Designing a nanobody against a Rieske domain protein

The starting design is a 126-residue nanobody modelled against a Rieske domain-containing protein from the FCB group of bacteria.

Target sequence: MFCYAPCRHSDGVGMGRWIRVAKAYDIPAGEQATVDAEGTPIAIFNIDGVYHAISDICIHLGASLGEGWLDDHLIICPWHGWRFDVRTGASDFSDQVCIKRYEVAVKETELYVHL

Starting nanobody: QVQLVESGGGPVEAGGSLRLSCAASGRTLSSYSFAWFRQAPGKEREFLSVLGRSGGSISIADSVKGRFTMSRDPAKITVYLQMNGLKPEDTAVYYCAAKARRITSSGGNFRGKVDWGQGTQVTVSS

Numbering is sequential along each chain and follows no antibody scheme. The nanobody surrounds target Trp69 with Ala35, Phe37, Ala97, Lys99 and Val114. Its framework Arg45 forms a salt bridge with target Asp71, while its third binding loop, CDR3, reaches target Asp26, Glu31, Gln32 and Glu67.

All structures and binding changes here are computed predictions, unconfirmed by measurement. Each variant carries substitutions in the nanobody and is compared with the parent, the best design so far.

Variant 1. Do Ala98 to Ser and Gly112 to Ala together favour or disfavour binding? Result: They are predicted to do neither, so the parent stays. In CDR3, Ser98 only grazes target Trp69, as alanine does. Ala112 turns glycine's light touch on target Gln32 into packing and a hydrogen bond between backbones, with no evident net benefit.

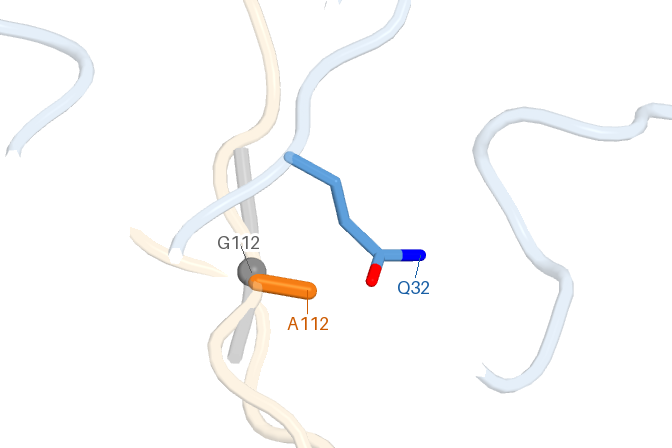
Gly112 to Ala beside target Gln32, with the old side chain gray, the new one orange and the target blue. These views use one predicted model apiece and draw its polar contacts as dashes; the description keeps to bonds found in a majority of the models.

Variant 2. Is binding lost or gained with Arg101 to Tyr, Gly112 to Asn and Lys113 to Tyr? Result: Predicted binding declines, and the parent stays. The parent's Arg101 forms a salt bridge with target Glu67, and Lys113 lies against target Glu31. Removing positive charges beside these acids may hurt, but the variant cannot be placed reliably, so its contacts are unknown.

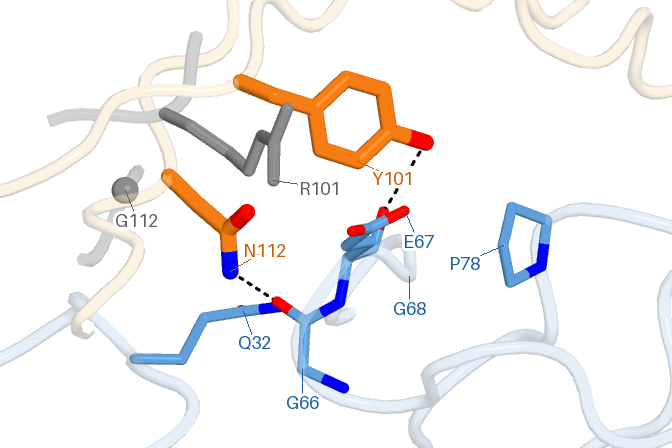
Gly112 to Asn and Arg101 to Tyr, with target Gln32 and Glu67.

Variant 3. Consider Ser33 to Val and Val114 to Trp. Do they raise, lower or preserve binding? Result: They lower predicted binding and are dropped. In the parent, Ser33 in CDR1 brushes target Trp69 and Val114 rests against it. A bulky tryptophan could crowd that ring, though there is no dependable pose to check.

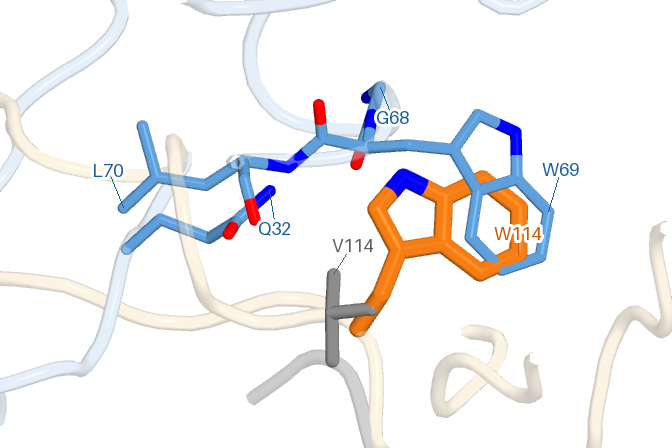
Val114 to Trp laid onto the parent's pose, with target Gly68, Trp69 and Leu70.

Variant 4. Imagine the parent with only Phe34 to Tyr and Phe110 to Leu. How would its affinity compare? Result: Lower affinity is predicted, so neither is kept. The parent's Phe34 in CDR1 just reaches target Trp69, and Phe110 in CDR3 skims target Gln32 and Ala33. The variant's placement is uncertain, and these faint contacts do not explain the loss.

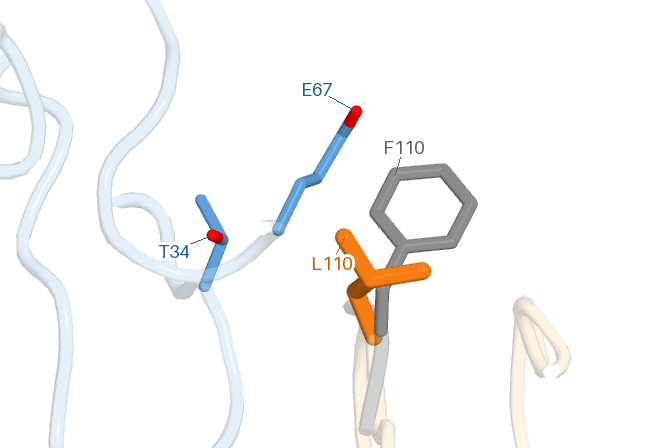
Phe110 to Leu, with target Thr34 and Glu67.

Variant 5. What is your verdict on Ile58 to Thr and Val114 to Ala: help, hindrance or neither? Result: A predicted hindrance, and the parent stands. Ile58 in CDR2 has no lasting target contact, whereas shortening Val114 may remove nonpolar surface from against target Trp69. That remains an inference, since the modelled complex is unreliable.

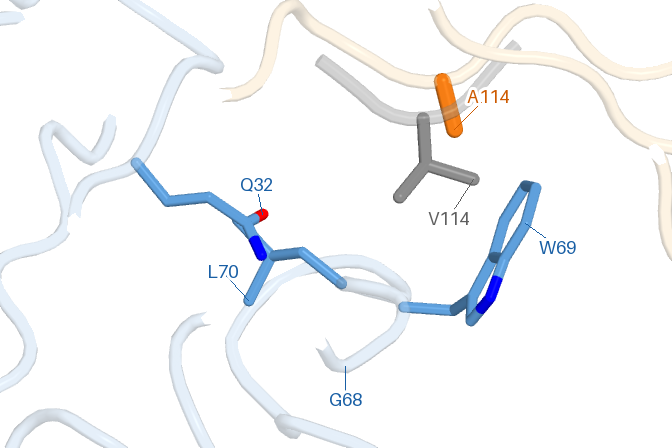
Val114 to Ala, with target Gly68, Trp69 and Leu70.

Variant 6. Do Ala35 to Trp, Ser59 to Thr and Ser105 to Met favour or disfavour binding? Result: They disfavour predicted binding and are discarded. The parent's small Ala35 in CDR1 sits against target Trp69, Ser59 in CDR2 hydrogen-bonds to the backbone of target Trp79, and Ser105 in CDR3 bonds to target Asp26. Tryptophan may not fit, and methionine lacks serine's hydroxyl, but no trustworthy pose emerges.

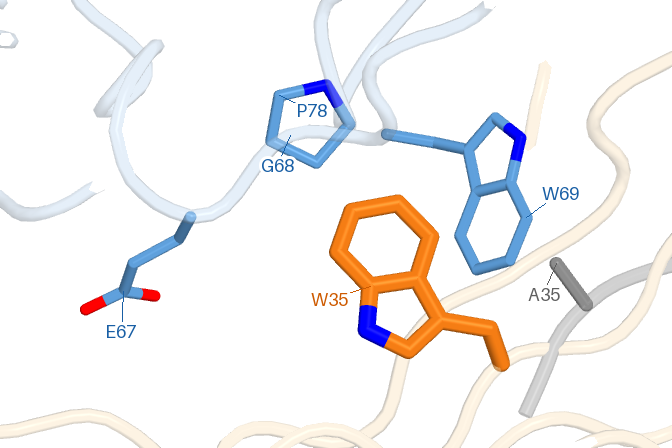
Ala35 to Trp, with target Trp69 and Pro78.

Variant 7. Is binding lost or gained with Arg101 to Trp and Lys113 to Thr? Result: Binding is predicted to decline, leaving the parent in place. The new contacts are unresolved. As in variant 2, the nanobody gives up positive charges beside target Glu67 and Glu31, which suggests that at least one of these basic residues matters.

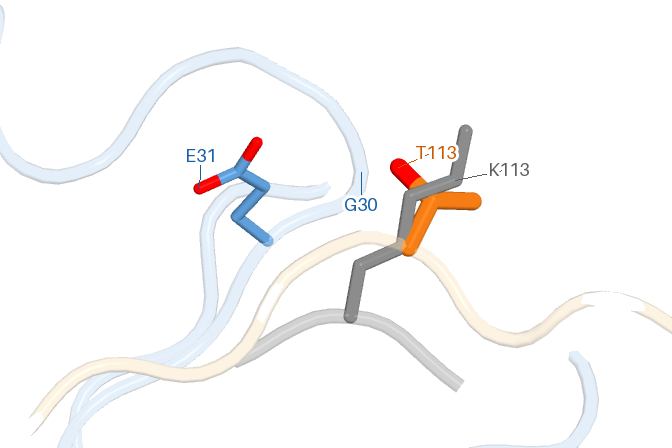
Lys113 to Thr, with target Gly30 and Glu31.

Variant 8. Consider Ser33 to Asn, Ser59 to Ala and Gly112 to Pro. Does binding rise, fall or hold? Result: Predicted binding falls, and none is kept. Alanine cannot make Ser59's side-chain hydrogen bond to the backbone of target Trp79, and proline may constrain CDR3 near target Gln32. Without a settled pose, neither explanation can be separated from the change at Ser33.

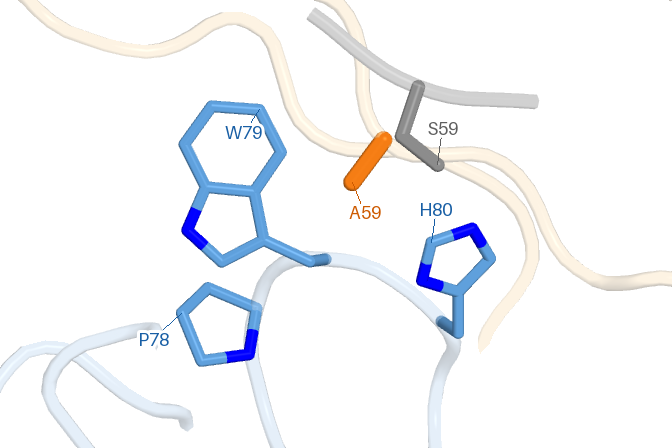
Ser59 to Ala, with target Pro78, Trp79 and His80.

Variant 9. Imagine the parent with Phe34 to Leu, Lys99 to Arg and Gly112 to Val. How would affinity compare? Result: Computed affinity is lower, so the parent remains. Its Lys99 in CDR3 hydrogen-bonds to the backbone of target Glu67 and lies along target Gly68 and Trp69, while Phe34 and Gly112 make only glancing contact. The variant cannot be positioned with confidence, leaving the cause open.

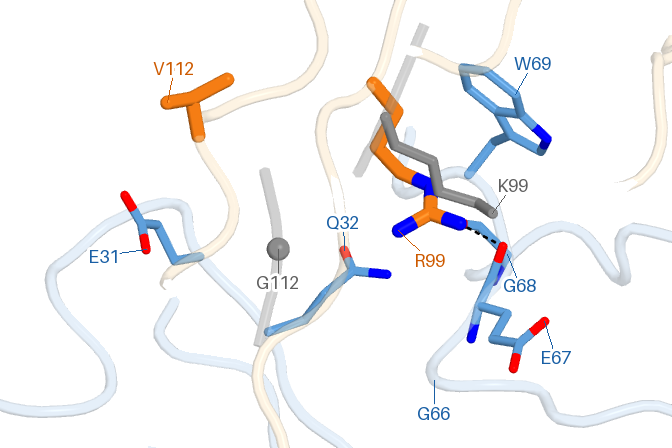
Lys99 to Arg and Gly112 to Val, with target Gln32, Glu67 and Trp69.

Variant 10. Are Lys99 to Arg and Arg111 to Phe a help, a hindrance or neither? Result: A large predicted help, and this variant becomes the parent. Arg99 stays against target Trp69 and hydrogen-bonds to the backbones of target Glu67 and Gly68, where lysine bonds only to the former. Phe111 keeps the old packing on target Gln32, adds a backbone hydrogen bond with it and reaches target Glu67. Nanobody Arg102 also settles against target Glu31. Arginine's branched tip suits neighbouring backbone carbonyls, and the phenyl ring may cover the carbon portions of polar side chains, but neither substitution earns sole credit.

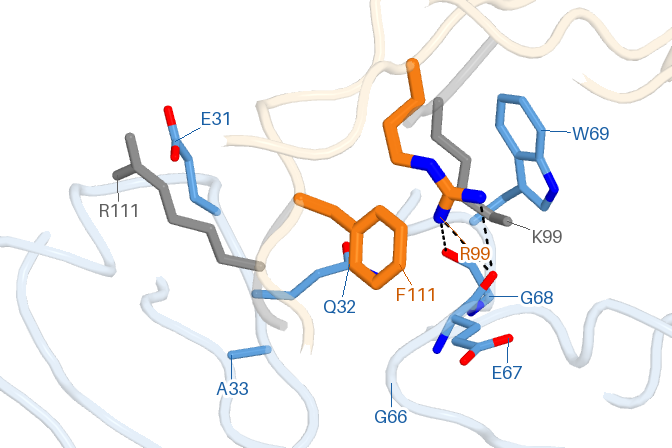
Arg111 to Phe and Lys99 to Arg, with target Gln32, Glu67, Gly68 and Trp69.

Variant 11. Do Thr104 to Ser and Lys113 to Ser favour or disfavour binding? Result: They disfavour it in the prediction and are dropped. Thr104 in CDR3 rests on target Asp26, which the smaller serine hardly reaches. Ser113 trades lysine's packing on target Gly30 for a hydrogen bond to its backbone, and nanobody Arg45 loses packing on target Asp71. The lost packing may outweigh the new bond.

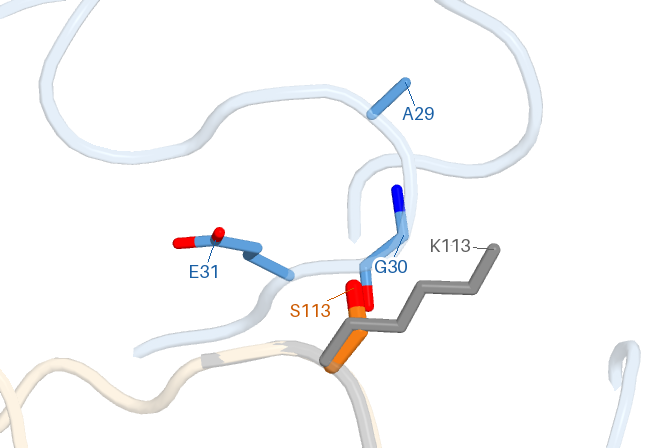
Lys113 to Ser, with target Ala29, Gly30 and Glu31.

Variant 12. Is binding lost or gained with Ser106 to Gly, Phe111 to Tyr and Val114 to Thr? Result: Predicted binding declines sharply, and the parent stays. Gly106 loses serine's faint contact with target Asp26. Tyr111 keeps phenylalanine's contacts and adds target Gly66, while Thr114 still meets target Trp69. Burying new hydroxyls could be costly, but the contacts alone do not explain so large a loss.

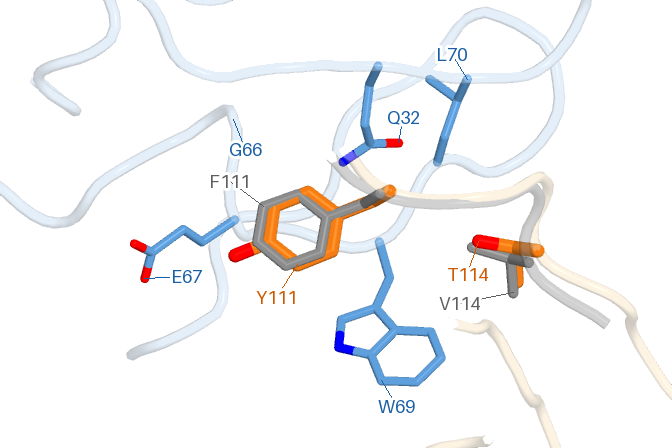
Phe111 to Tyr and Val114 to Thr, with target Gln32, Gly66, Glu67 and Trp69.

Variant 13. Consider Ala98 to Leu, Phe110 to Thr and Val114 to Met. Do they raise, lower or preserve binding? Result: They greatly lower predicted binding and are discarded. In this parent, Phe110 nestles among target Ala22, Asp26, Ile27 and Ala33. Polar threonine may suit that largely nonpolar patch poorly, and larger residues at 98 and 114 may crowd target Trp69, though the variant's pose is too uncertain to tell.

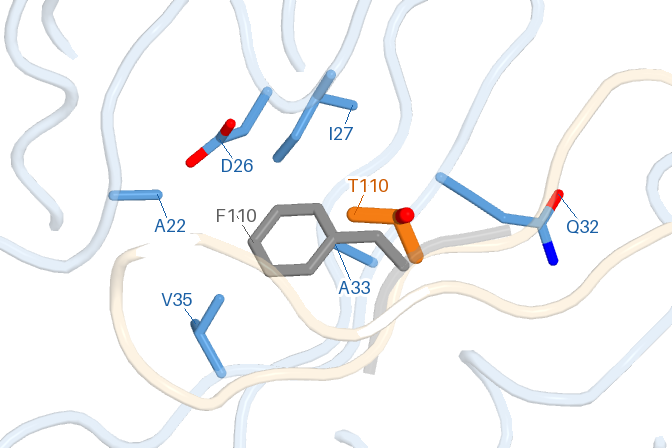
Phe110 to Thr, with target Ala22, Asp26, Ile27 and Ala33.

Variant 14. Imagine changing only Ser105 to Tyr and Lys113 to Gln. How would affinity compare? Result: Expected affinity is lower, so neither carries forward. Neither residue at 105 holds a steady target contact here, and Gln113 lies against target Gly30 as lysine does. The contacts offer no explanation, although losing positive charge near an acidic surface might contribute.

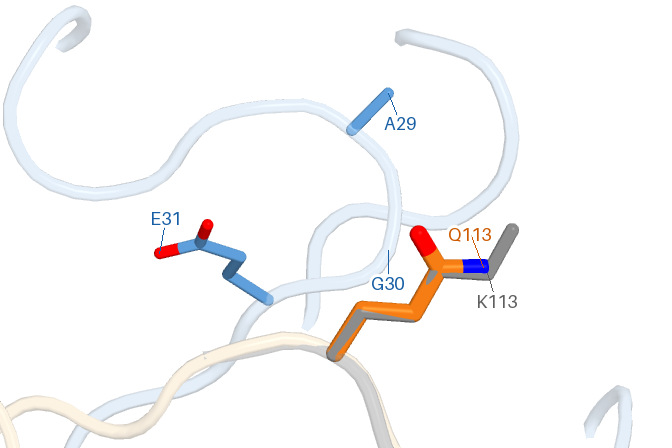
Lys113 to Gln, with target Ala29, Gly30 and Glu31.

Variant 15. What is your verdict on Thr104 to Tyr and Phe110 to Leu? Result: A predicted hindrance, and the parent stands. Position 104 leaves target Asp26 and only skims target Thr34 and Val35. Of phenylalanine's partners, Leu110 retains just target Ile27, and nanobody Arg102 loses its packing on target Glu31. The loop appears to give up contact with little in return.

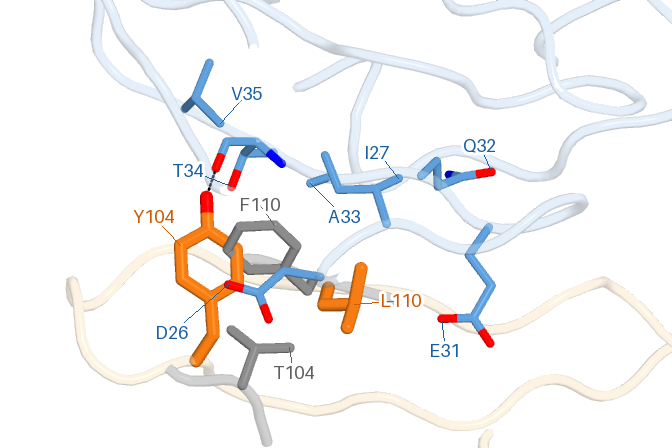
Phe110 to Leu and Thr104 to Tyr, with target Asp26, Ile27, Thr34 and Val35.

Variant 16. Do Thr104 to Asn, Gly108 to Gln and Phe110 to Val favour or disfavour binding? Result: They favour predicted binding, making this the new parent. Asn104 keeps the contact with target Asp26. Where glycine merely brushes target Thr34, Gln108 hydrogen-bonds to the backbone of target Val21 and rests on target Val35. Val110 leaves phenylalanine's patch for target Glu31. Nanobody Lys113 gains a backbone bond with target Gly30, while Asn109 loses its backbone bond with target Thr34 and Arg102 its packing on target Glu31. CDR3 seems to resettle, perhaps aided by glutamine's reach, but the gain belongs to the combination.

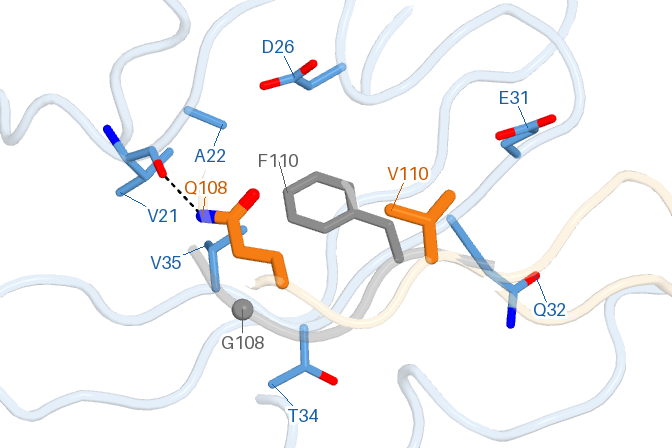
Phe110 to Val and Gly108 to Gln, with target Val21, Glu31 and Val35.

Variant 17. Is binding lost or gained with Arg99 to Lys, Ser106 to Asp and Lys113 to Gly? Result: Modelled binding declines, and the parent stays. Lys99 lacks arginine's bond to target Gly68. Asp106 forms salt bridges with target Arg20 and Lys23, but replaces serine's hydrogen bond to target Asp26 with a nearby like charge. Gly113 keeps the backbone bond with target Gly30 but loses the packing. These costs apparently dominate, even though nanobody Asn109 regains its bond with target Thr34 and Phe111 reaches target Gly66.

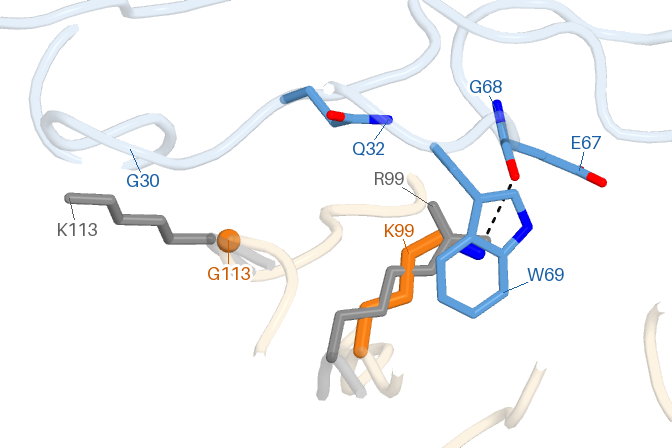
Arg99 to Lys and Lys113 to Gly, with target Gly30, Glu67, Gly68 and Trp69.

Variant 18. Consider Asn104 to Thr, Asn109 to Thr and Val110 to Phe. Does binding rise, fall or hold? Result: Predicted binding falls, and none is kept. Phe110 swaps valine's contact with target Glu31 for target Asp26, Ile27 and Ala33, and Thr109 turns a light touch on target Thr34 into a backbone bond. However, Thr104 loses hold of target Asp26, and Lys113 loses its backbone bond with target Gly30. Gains in one part of the loop may come at the expense of another.

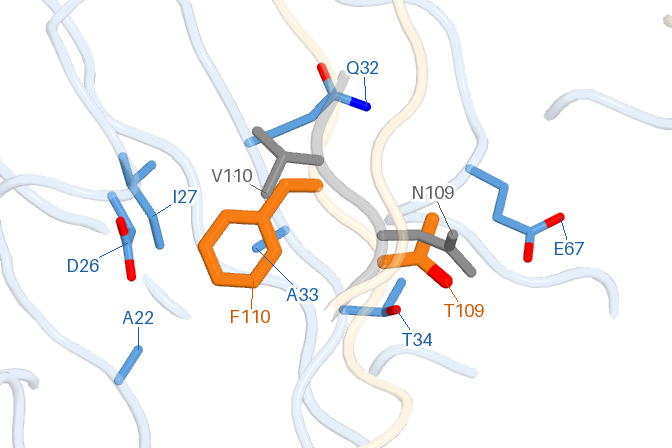
Val110 to Phe and Asn109 to Thr, with target Asp26, Ile27, Ala33 and Thr34.

The best design is variant 16, which carries Lys99 to Arg, Thr104 to Asn, Gly108 to Gln, Phe110 to Val and Arg111 to Phe. It is predicted to bind far better than the start, and its interface is modelled with confidence.

Final nanobody: QVQLVESGGGPVEAGGSLRLSCAASGRTLSSYSFAWFRQAPGKEREFLSVLGRSGGSISIADSVKGRFTMSRDPAKITVYLQMNGLKPEDTAVYYCAARARRINSSGQNVFGKVDWGQGTQVTVSS

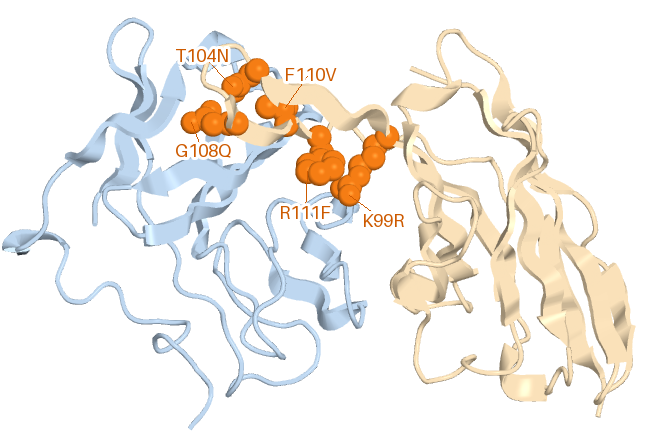
The final complex, with the target pale blue, the nanobody pale orange and side chains that differ from the start as orange spheres.

The predictions favour a nonpolar cradle for target Trp69, built from nanobody Ala35, Phe37, Val50, Ala97 and Val114. Around it, the best design retains Arg45's salt bridge with target Asp71 and Ser59's hydrogen bond to the backbone of target Trp79.

In CDR3, they favour arginine at 99, bonding to the target backbone at Glu67 and Gly68, paired with phenylalanine at 111 against target Gln32 and Glu67. They also favour amide side chains at 104 and 108 combined with a compact valine at 110. In that arrangement, Ser105 and Ser106 hydrogen-bond to target Asp26, Arg102 pairs with target Glu31, and Lys113 holds target Gly30.

The predictions argue against replacing Val114 with larger, smaller or polar residues, removing the positive charges at 101 and 113, or placing an acid beside target Asp26. Because every variant changes several residues, each of these preferences is inferred from combinations.